Scientist: The target is a DUF4258 domain-containing protein: MSGVIAAVTVRAAQRAKDLGAEKDLEALRQELEQAPRLGVRLGPPRHDGTEVRKTRIEPRDGVPGLAVAYAHTPSPPPPTVAIVAVTPD

The starting binder is this nanobody, numbered sequentially along its chain: QLQLVESGGGLVQAGGSLRLSCTASGSTYPMGWFRQGPGKEREFVAYIYSDGSSTYYADSVKGRFTISRDNAKNTLYLQMNSLKSEDTAVYYCAARVVTEDALIKVWGKGTRVTVSS

Computed backbone of the complex, before any changes:
Amino acid sequence: MSGVIAAVTVRAAQRAKDLGAEKDLEALRQELEQAPRLGVRLGPPRHDGTEVRKTRIEPRDGVPGLAVAYAHTPSPPPPTVAIVAVTPD
Amino acid sequence: QLQLVESGGGLVQAGGSLRLSCTASGSTYPMGWFRQGPGKEREFVAYIYSDGSSTYYADSVKGRFTISRDNAKNTLYLQMNSLKSEDTAVYYCAARVVTEDALIKVWGKGTRVTVSS
Repeated sequence: MSGVIAAVTVRAAQRAKDLGAEKDLEALRQELEQAPRLGVRLGPPRHDGTEVRKTRIEPRDGVPGLAVAYAHTPSPPPPTVAIVAVTPD
Repeated sequence: QLQLVESGGGLVQAGGSLRLSCTASGSTYPMGWFRQGPGKEREFVAYIYSDGSSTYYADSVKGRFTISRDNAKNTLYLQMNSLKSEDTAVYYCAARVVTEDALIKVWGKGTRVTVSS
């Protein structure tokens, strides 16, 4: 039971659409709802506790491998994840 | 620009009920209520997804408060029953809004609730 609110920014959603990766990004969004810390943390948390993290979507079926950056804000409730960048490898 | 306007605060006797409303000027993805009592930090009260599919409550209000929304009116509600003096606070509406580059939190101005003994 996660309670995490995961969303994709407008820019990241457009990038996924341009890259043909909408389905893969939606799957990652759902995965992050269950496991918001699955990516590697980039640096220390901000003052408000927000963690910038990265993970990867592996290449498949004509979709390139993608580097994905997201912000995980664990408090106050509910915790949130915002996928902010999607970049081809 | 998203604006959140709360209403419904007031003075109520312990054991009484009060209903708060929050009208949003645009679409939001989850909305919720927070409160700040005298000399305390702002704390989470309740949250609801935009489609009403899931609700979350702080332990201190479970069973007494009910969050709901009317998407046709873009309005969020908090029904507060069995009020206690500990519920005295300024109640804030909050929304999470997706932008080009971020998921931001927008706050309303707050509405004061005073529970008298």

Colleague: Every statement about binding comes from a prediction of the interface, so structures and outcomes alike are computed rather than measured.

Scientist: What does R96W do? The binder's arginine rests against target T80.

Colleague: Computed binding goes up sharply, and this becomes the best design so far. W96 lies against target I5 and P78, while binder Y47 gains contact with target G3, including a hydrogen bond to its backbone. A broad ring probably suits this nonpolar patch better than a charged side chain.

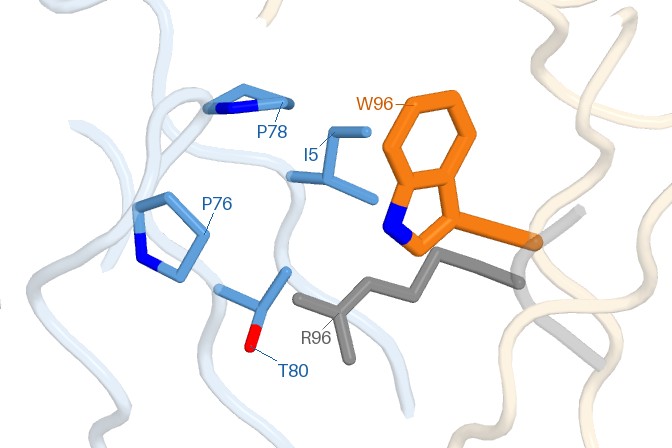
R96W beside target I5, P76, P78 and T80, with the old side chain gray, the new one orange and target residues blue. Here and below, any dashes link polar atoms that lie close in one sampled model; the text follows the consensus of the predictions, so the two can differ.

Scientist: With W96 in place, binder Y47 touches target G3, I5 and P78. What about Y47E?

Colleague: It is predicted to destabilize the complex. Glutamate keeps the same contacts, even the hydrogen bond, so they don't explain the loss. One possible cost is taking a negative charge out of water beside nonpolar residues.

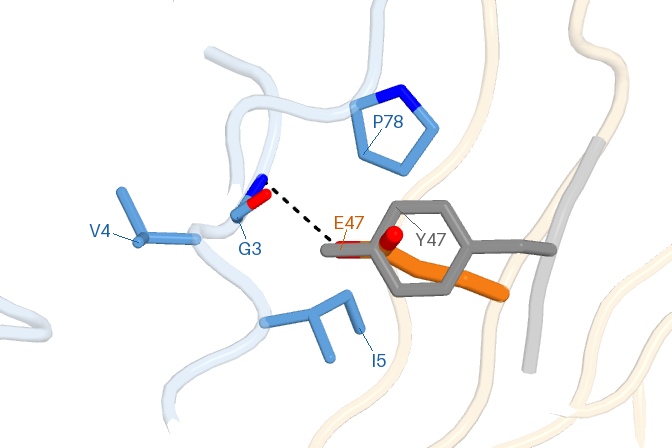
Y47E with target G3, V4, I5 and P78.

Scientist: And W96M/T99W? Binder W96 covers target I5 and P78, and binder T99 pairs backbone to backbone with target V10.

Colleague: Computed binding goes down steeply. The variant cannot be placed reliably on the target, so there are no new contacts to interpret, and either mutation could be responsible.

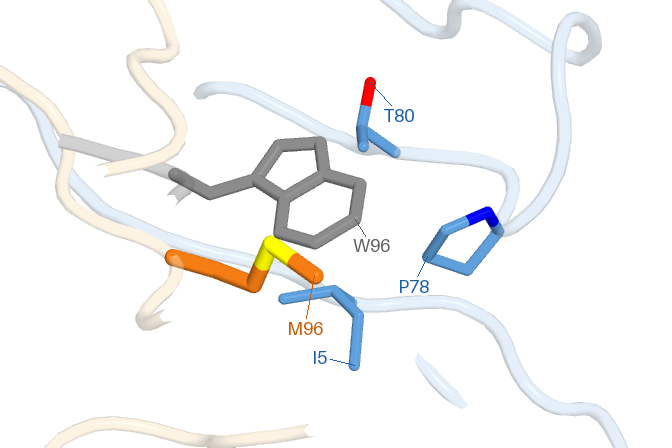
The W96M mutation with target I5, P78 and T80.

Scientist: Binder L103 sits against target A7 and T80. How does L103V fare?

Colleague: It is predicted to destabilize the complex greatly. Valine loses both contacts and meets target A82 instead. It is still hydrophobic, but probably too short to span the surface that leucine covers.

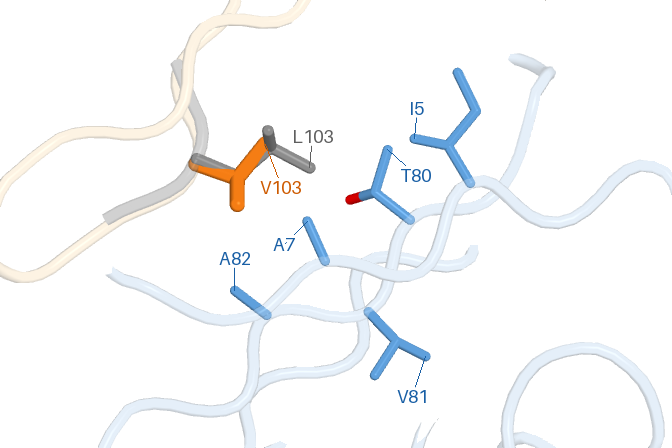
L103V among target I5, A7, T80, V81 and A82.

Scientist: What happens with Y47F/W96M? Both original binder residues touch target I5 and P78, and the tyrosine also hydrogen-bonds to target G3.

Colleague: Computed binding falls far below that of the best design so far. F47 retains only target I5, M96 just grazes target T80, and binder F44 loses target P78. Removing the hydroxyl and the large ring may both matter, but this variant cannot separate them.

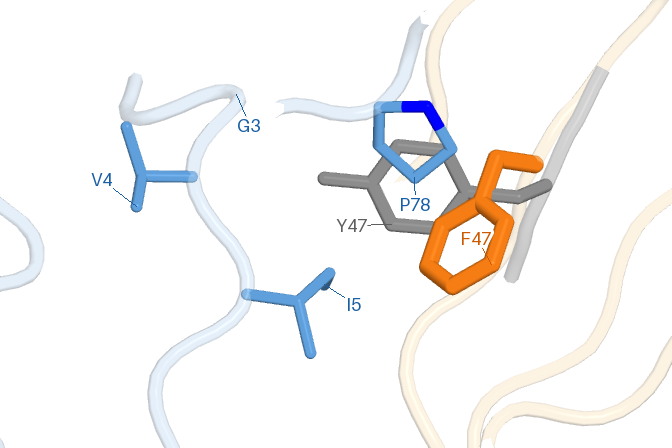
The Y47F mutation with target G3, V4, I5 and P78.

Scientist: Binder V98 leans on target T9. What does V98Q change?

Colleague: Computed binding holds about level, so valine stays. Glutamine contacts target A7 instead, and binder E100 stops packing against target R11. The position seems able to accommodate a longer, polar side chain.

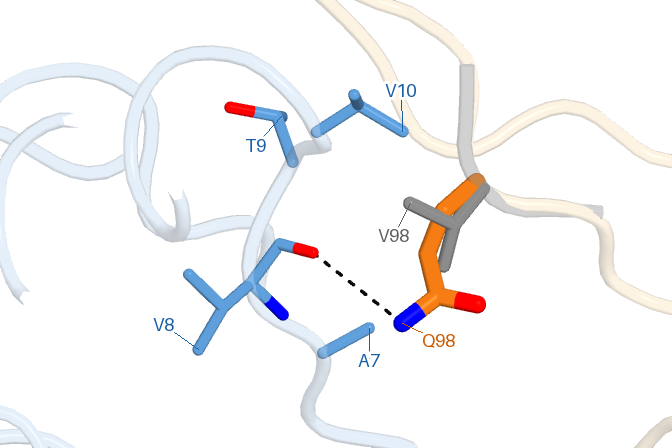
V98Q alongside target A7, V8, T9 and V10.

Scientist: What about W96L, which replaces the binder's ring over target I5 and P78?

Colleague: There is a large drop in computed binding. Leucine reaches target I5 and T80 but not P78. Binder F44 also loses target P78, and binder Y47 no longer nestles against target G3. Hydrophobicity alone appears insufficient: tryptophan's breadth may help seat the neighboring residues too.

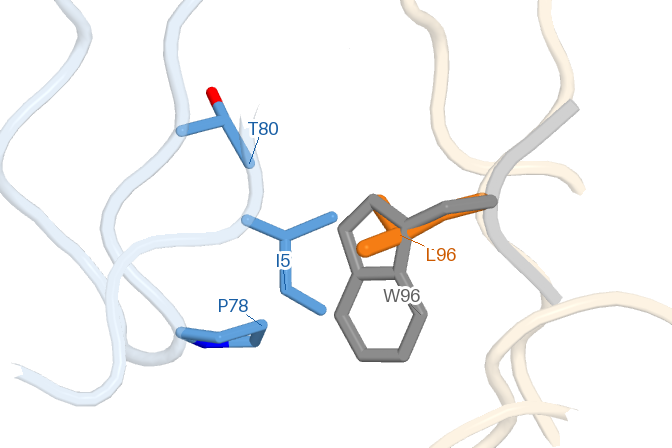
W96L with target I5, P78 and T80.

Scientist: Binder E100 touches target V10 and R11, and its backbone hydrogen-bonds to target T9 and R11. How does E100S compare?

Colleague: The predicted stability of the complex is much the same, and glutamate is kept. Serine gives up the packing but preserves both hydrogen bonds, which suggests that the main chain does most of the work here.

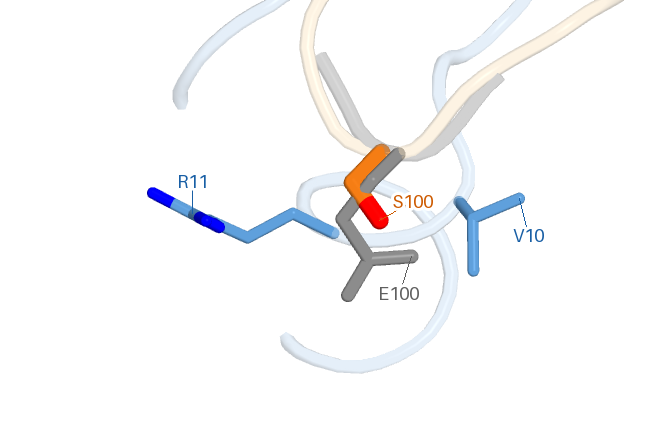
E100S next to target V10 and R11.

Scientist: And T99W/E100N? The original binder pair uses its backbone to hold target T9, V10 and R11.

Colleague: Together they are predicted to destabilize the complex severely. No trustworthy bound arrangement emerges, so contacts offer no explanation. T99W is a suspect because it also appears in the earlier variant that could not be placed, but neither variant isolates it.

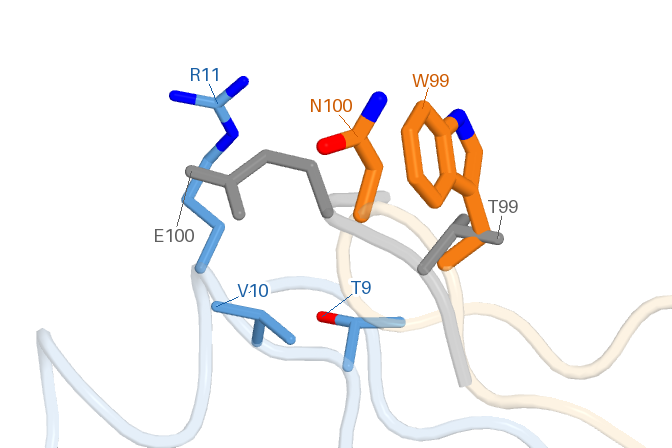
T99W/E100N laid onto the earlier design's pose, with target T9, V10 and R11.

Scientist: What does Y47V/S54R do? Binder Y47 contacts target G3, I5 and P78, while binder S54 has no lasting partner.

Colleague: Computed binding goes up, and both mutations join W96 in the best design so far. R54 forms a salt bridge with target E33, despite the positive target R29 nearby. V47 only brushes target I5, but binder Y49 takes over the hydrogen bond to target G3 and settles against G3 and V4. The salt bridge is a plausible source of the gain, though neither mutation can be credited alone.

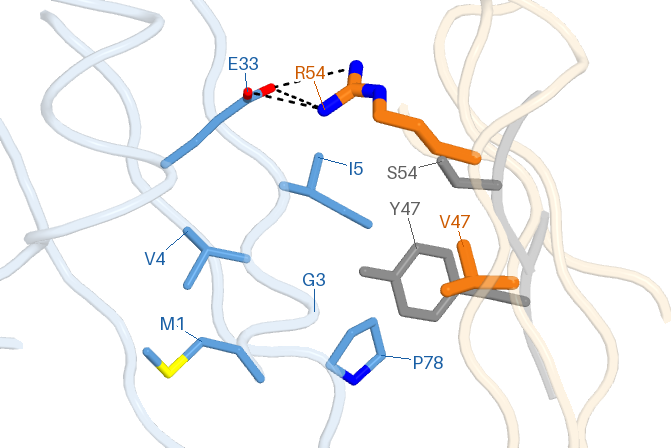
Y47V/S54R with target M1, G3, V4, I5, E33 and P78.

Scientist: Binder P30 rests on target I5. What about P30A?

Colleague: It is predicted to stabilize the complex and is carried forward. Alanine still touches I5. Meanwhile binder Y49 leaves target G3 and V4 to hydrogen-bond with target E33 and the backbone of target A6. Removing proline's constraint may let the binder settle into a better fit.

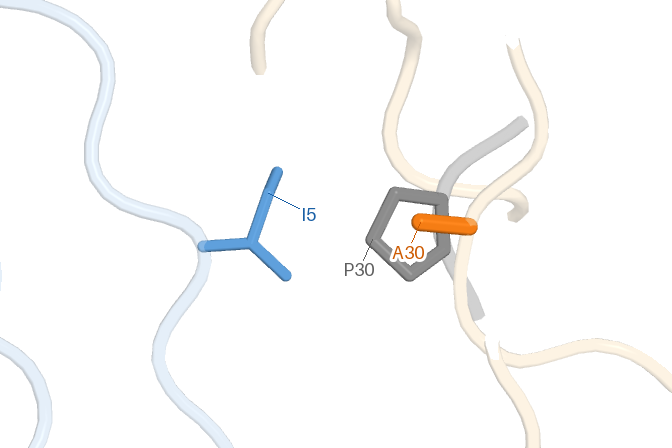
P30A beside target I5.

Scientist: Binder Y49 now touches target I5 as well as A6 and E33. What comes of Y49R?

Colleague: Computed binding hardly moves, so tyrosine remains. Arginine makes a salt bridge with target E33 but approaches the like-charged target R29, and the two effects may cancel. Target I5 also gains contact with binder W96 while losing binder Y56.

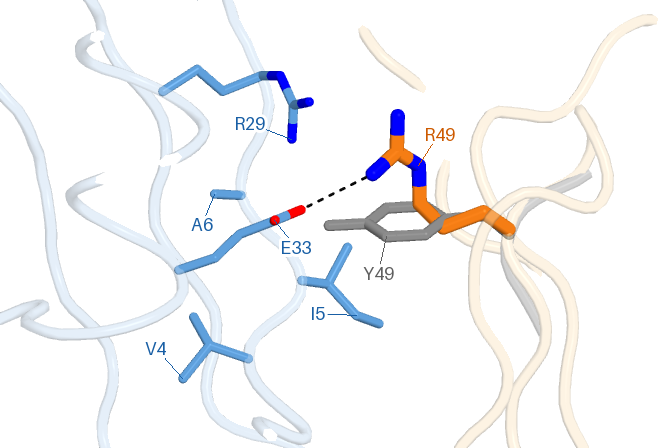
Y49R with target V4, I5, A6, R29 and E33.

Scientist: And Y49V/Y56D? That replaces the same tyrosine along with binder Y56, which lies on target G3 and I5.

Colleague: The pair is predicted to be roughly neutral and is not adopted. V49 has no consistent contact, and binder A30 loses target I5. However, D56 touches target S2 and hydrogen-bonds to the backbone of target G3, while binder R54 bonds to that of target V4. These additions may offset the losses.

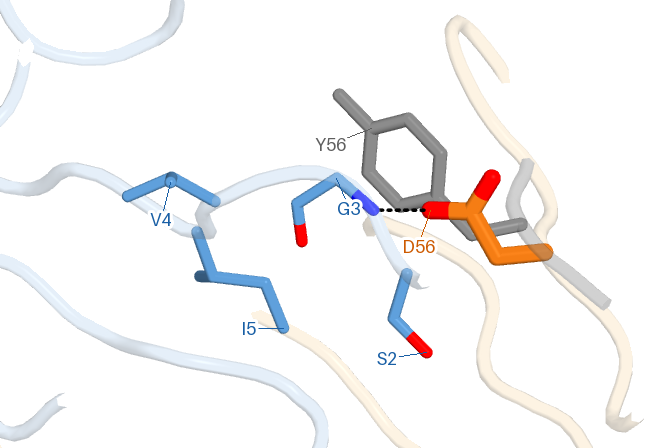
The Y56D mutation with target S2, G3, V4 and I5.

Scientist: In the best design so far, binder E100 has a salt bridge to target R11, besides its backbone bonds and contact with target V10. What does E100S do in this setting?

Colleague: It leaves computed binding essentially unchanged, and E100 stays. Serine loses the salt bridge and packing but keeps the backbone bonds to target T9 and R11. That charge pair apparently adds little.

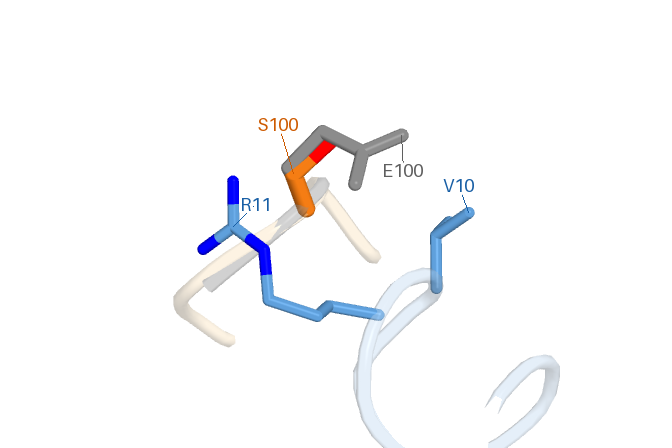
E100S with target V10 and R11.

Scientist: How about T99Y/L103I? Binder T99 pairs with the backbone of target V10, and binder L103 covers target A7 and T80.

Colleague: Computed binding goes down. Y99 preserves the backbone bond, while I103 keeps target A7 and trades T80 for T9 and A82. Binder E100 and D101 also gain packing against target R11. Losing T80 echoes L103V and hints that branching near the backbone fits poorly at 103, although the bulky tyrosine could share the blame.

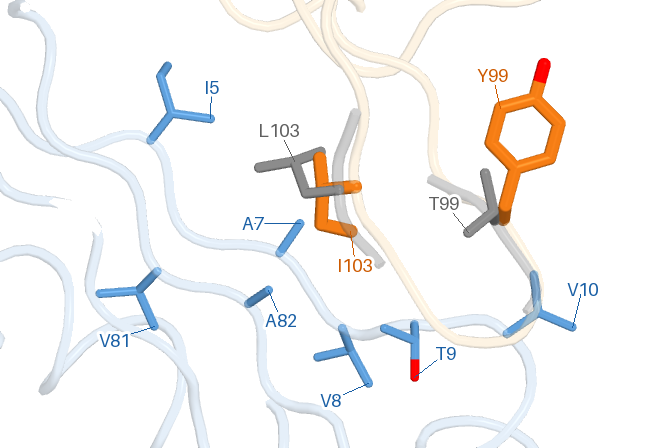
T99Y/L103I with target I5, A7, V8, T9, V10, V81 and A82.

Scientist: Binder Y29 lies along target I5, A6 and A7, hydrogen-bonding to the A6 backbone. What does Y29W do?

Colleague: The complex is predicted to be about as stable as before, so Y29 is retained. Tryptophan keeps the hydrogen bond and the contacts with target A6 and A7, exchanging target I5 for R29. Either aromatic hydrogen-bond donor seems to serve.

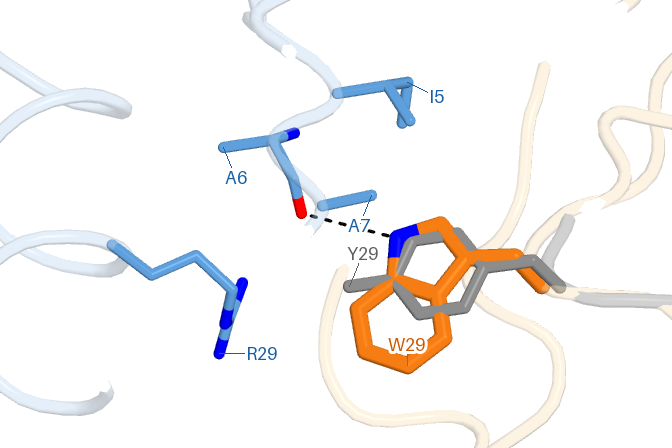
Y29W with target I5, A6, A7 and R29.

Scientist: What about Y49N, at the binder tyrosine that meets target I5, A6 and E33?

Colleague: There is no appreciable change in computed binding, and the mutation is left out. Asparagine finds no steady partner, and target I5 again swaps binder Y56 for W96. As with the arginine and valine variants, this suggests that Y49's contacts are dispensable or easily compensated.

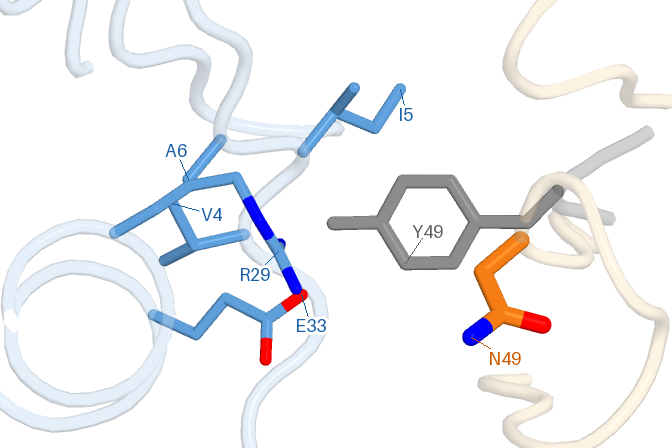
Y49N with target V4, I5, A6, R29 and E33.

Scientist: Which design is best overall?

Colleague: The one carrying P30A/Y47V/S54R/R96W. Its computed binding is far above the start's, and its interface is predicted with confidence. Its sequence is: QLQLVESGGGLVQAGGSLRLSCTASGSTYAMGWFRQGPGKEREFVAVIYSDGSRTYYADSVKGRFTISRDNAKNTLYLQMNSLKSEDTAVYYCAAWVVTEDALIKVWGKGTRVTVSS

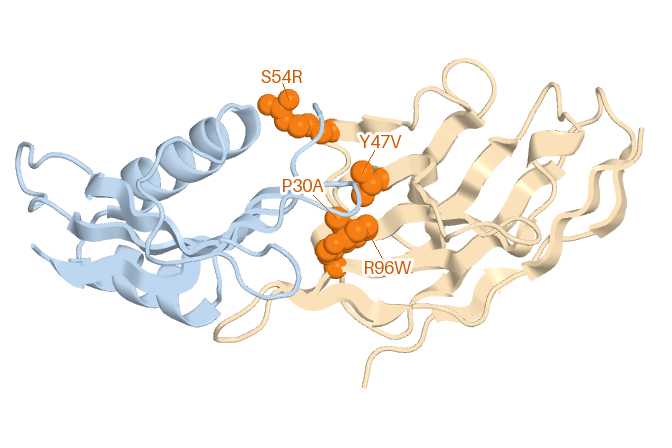
The whole final complex, with the target pale blue, the binder pale orange and side chains that differ from the start as orange spheres.

Scientist: So what does this target want from a binder?

Colleague: The predictions favor well-shaped nonpolar packing: tryptophan at binder position 96 against target P78, and leucine at 103 across target A7 and T80. They also favor alanine over proline at binder 30, and valine at 47 together with an arginine at 54 that reaches target E33. Binder residues 99 and 100 hold target T9 through R11 by backbone hydrogen bonds, which look worth preserving.

There is more freedom at binder positions 49 and 98 and in the side chain at 100, while 29 accepts tyrosine or tryptophan. The predictions argue against leucine or arginine at 96, valine at 103 and glutamate at 47. Methionine at 96, bulky aromatics at 99 and isoleucine at 103 also call for caution, though that evidence comes only from paired mutations.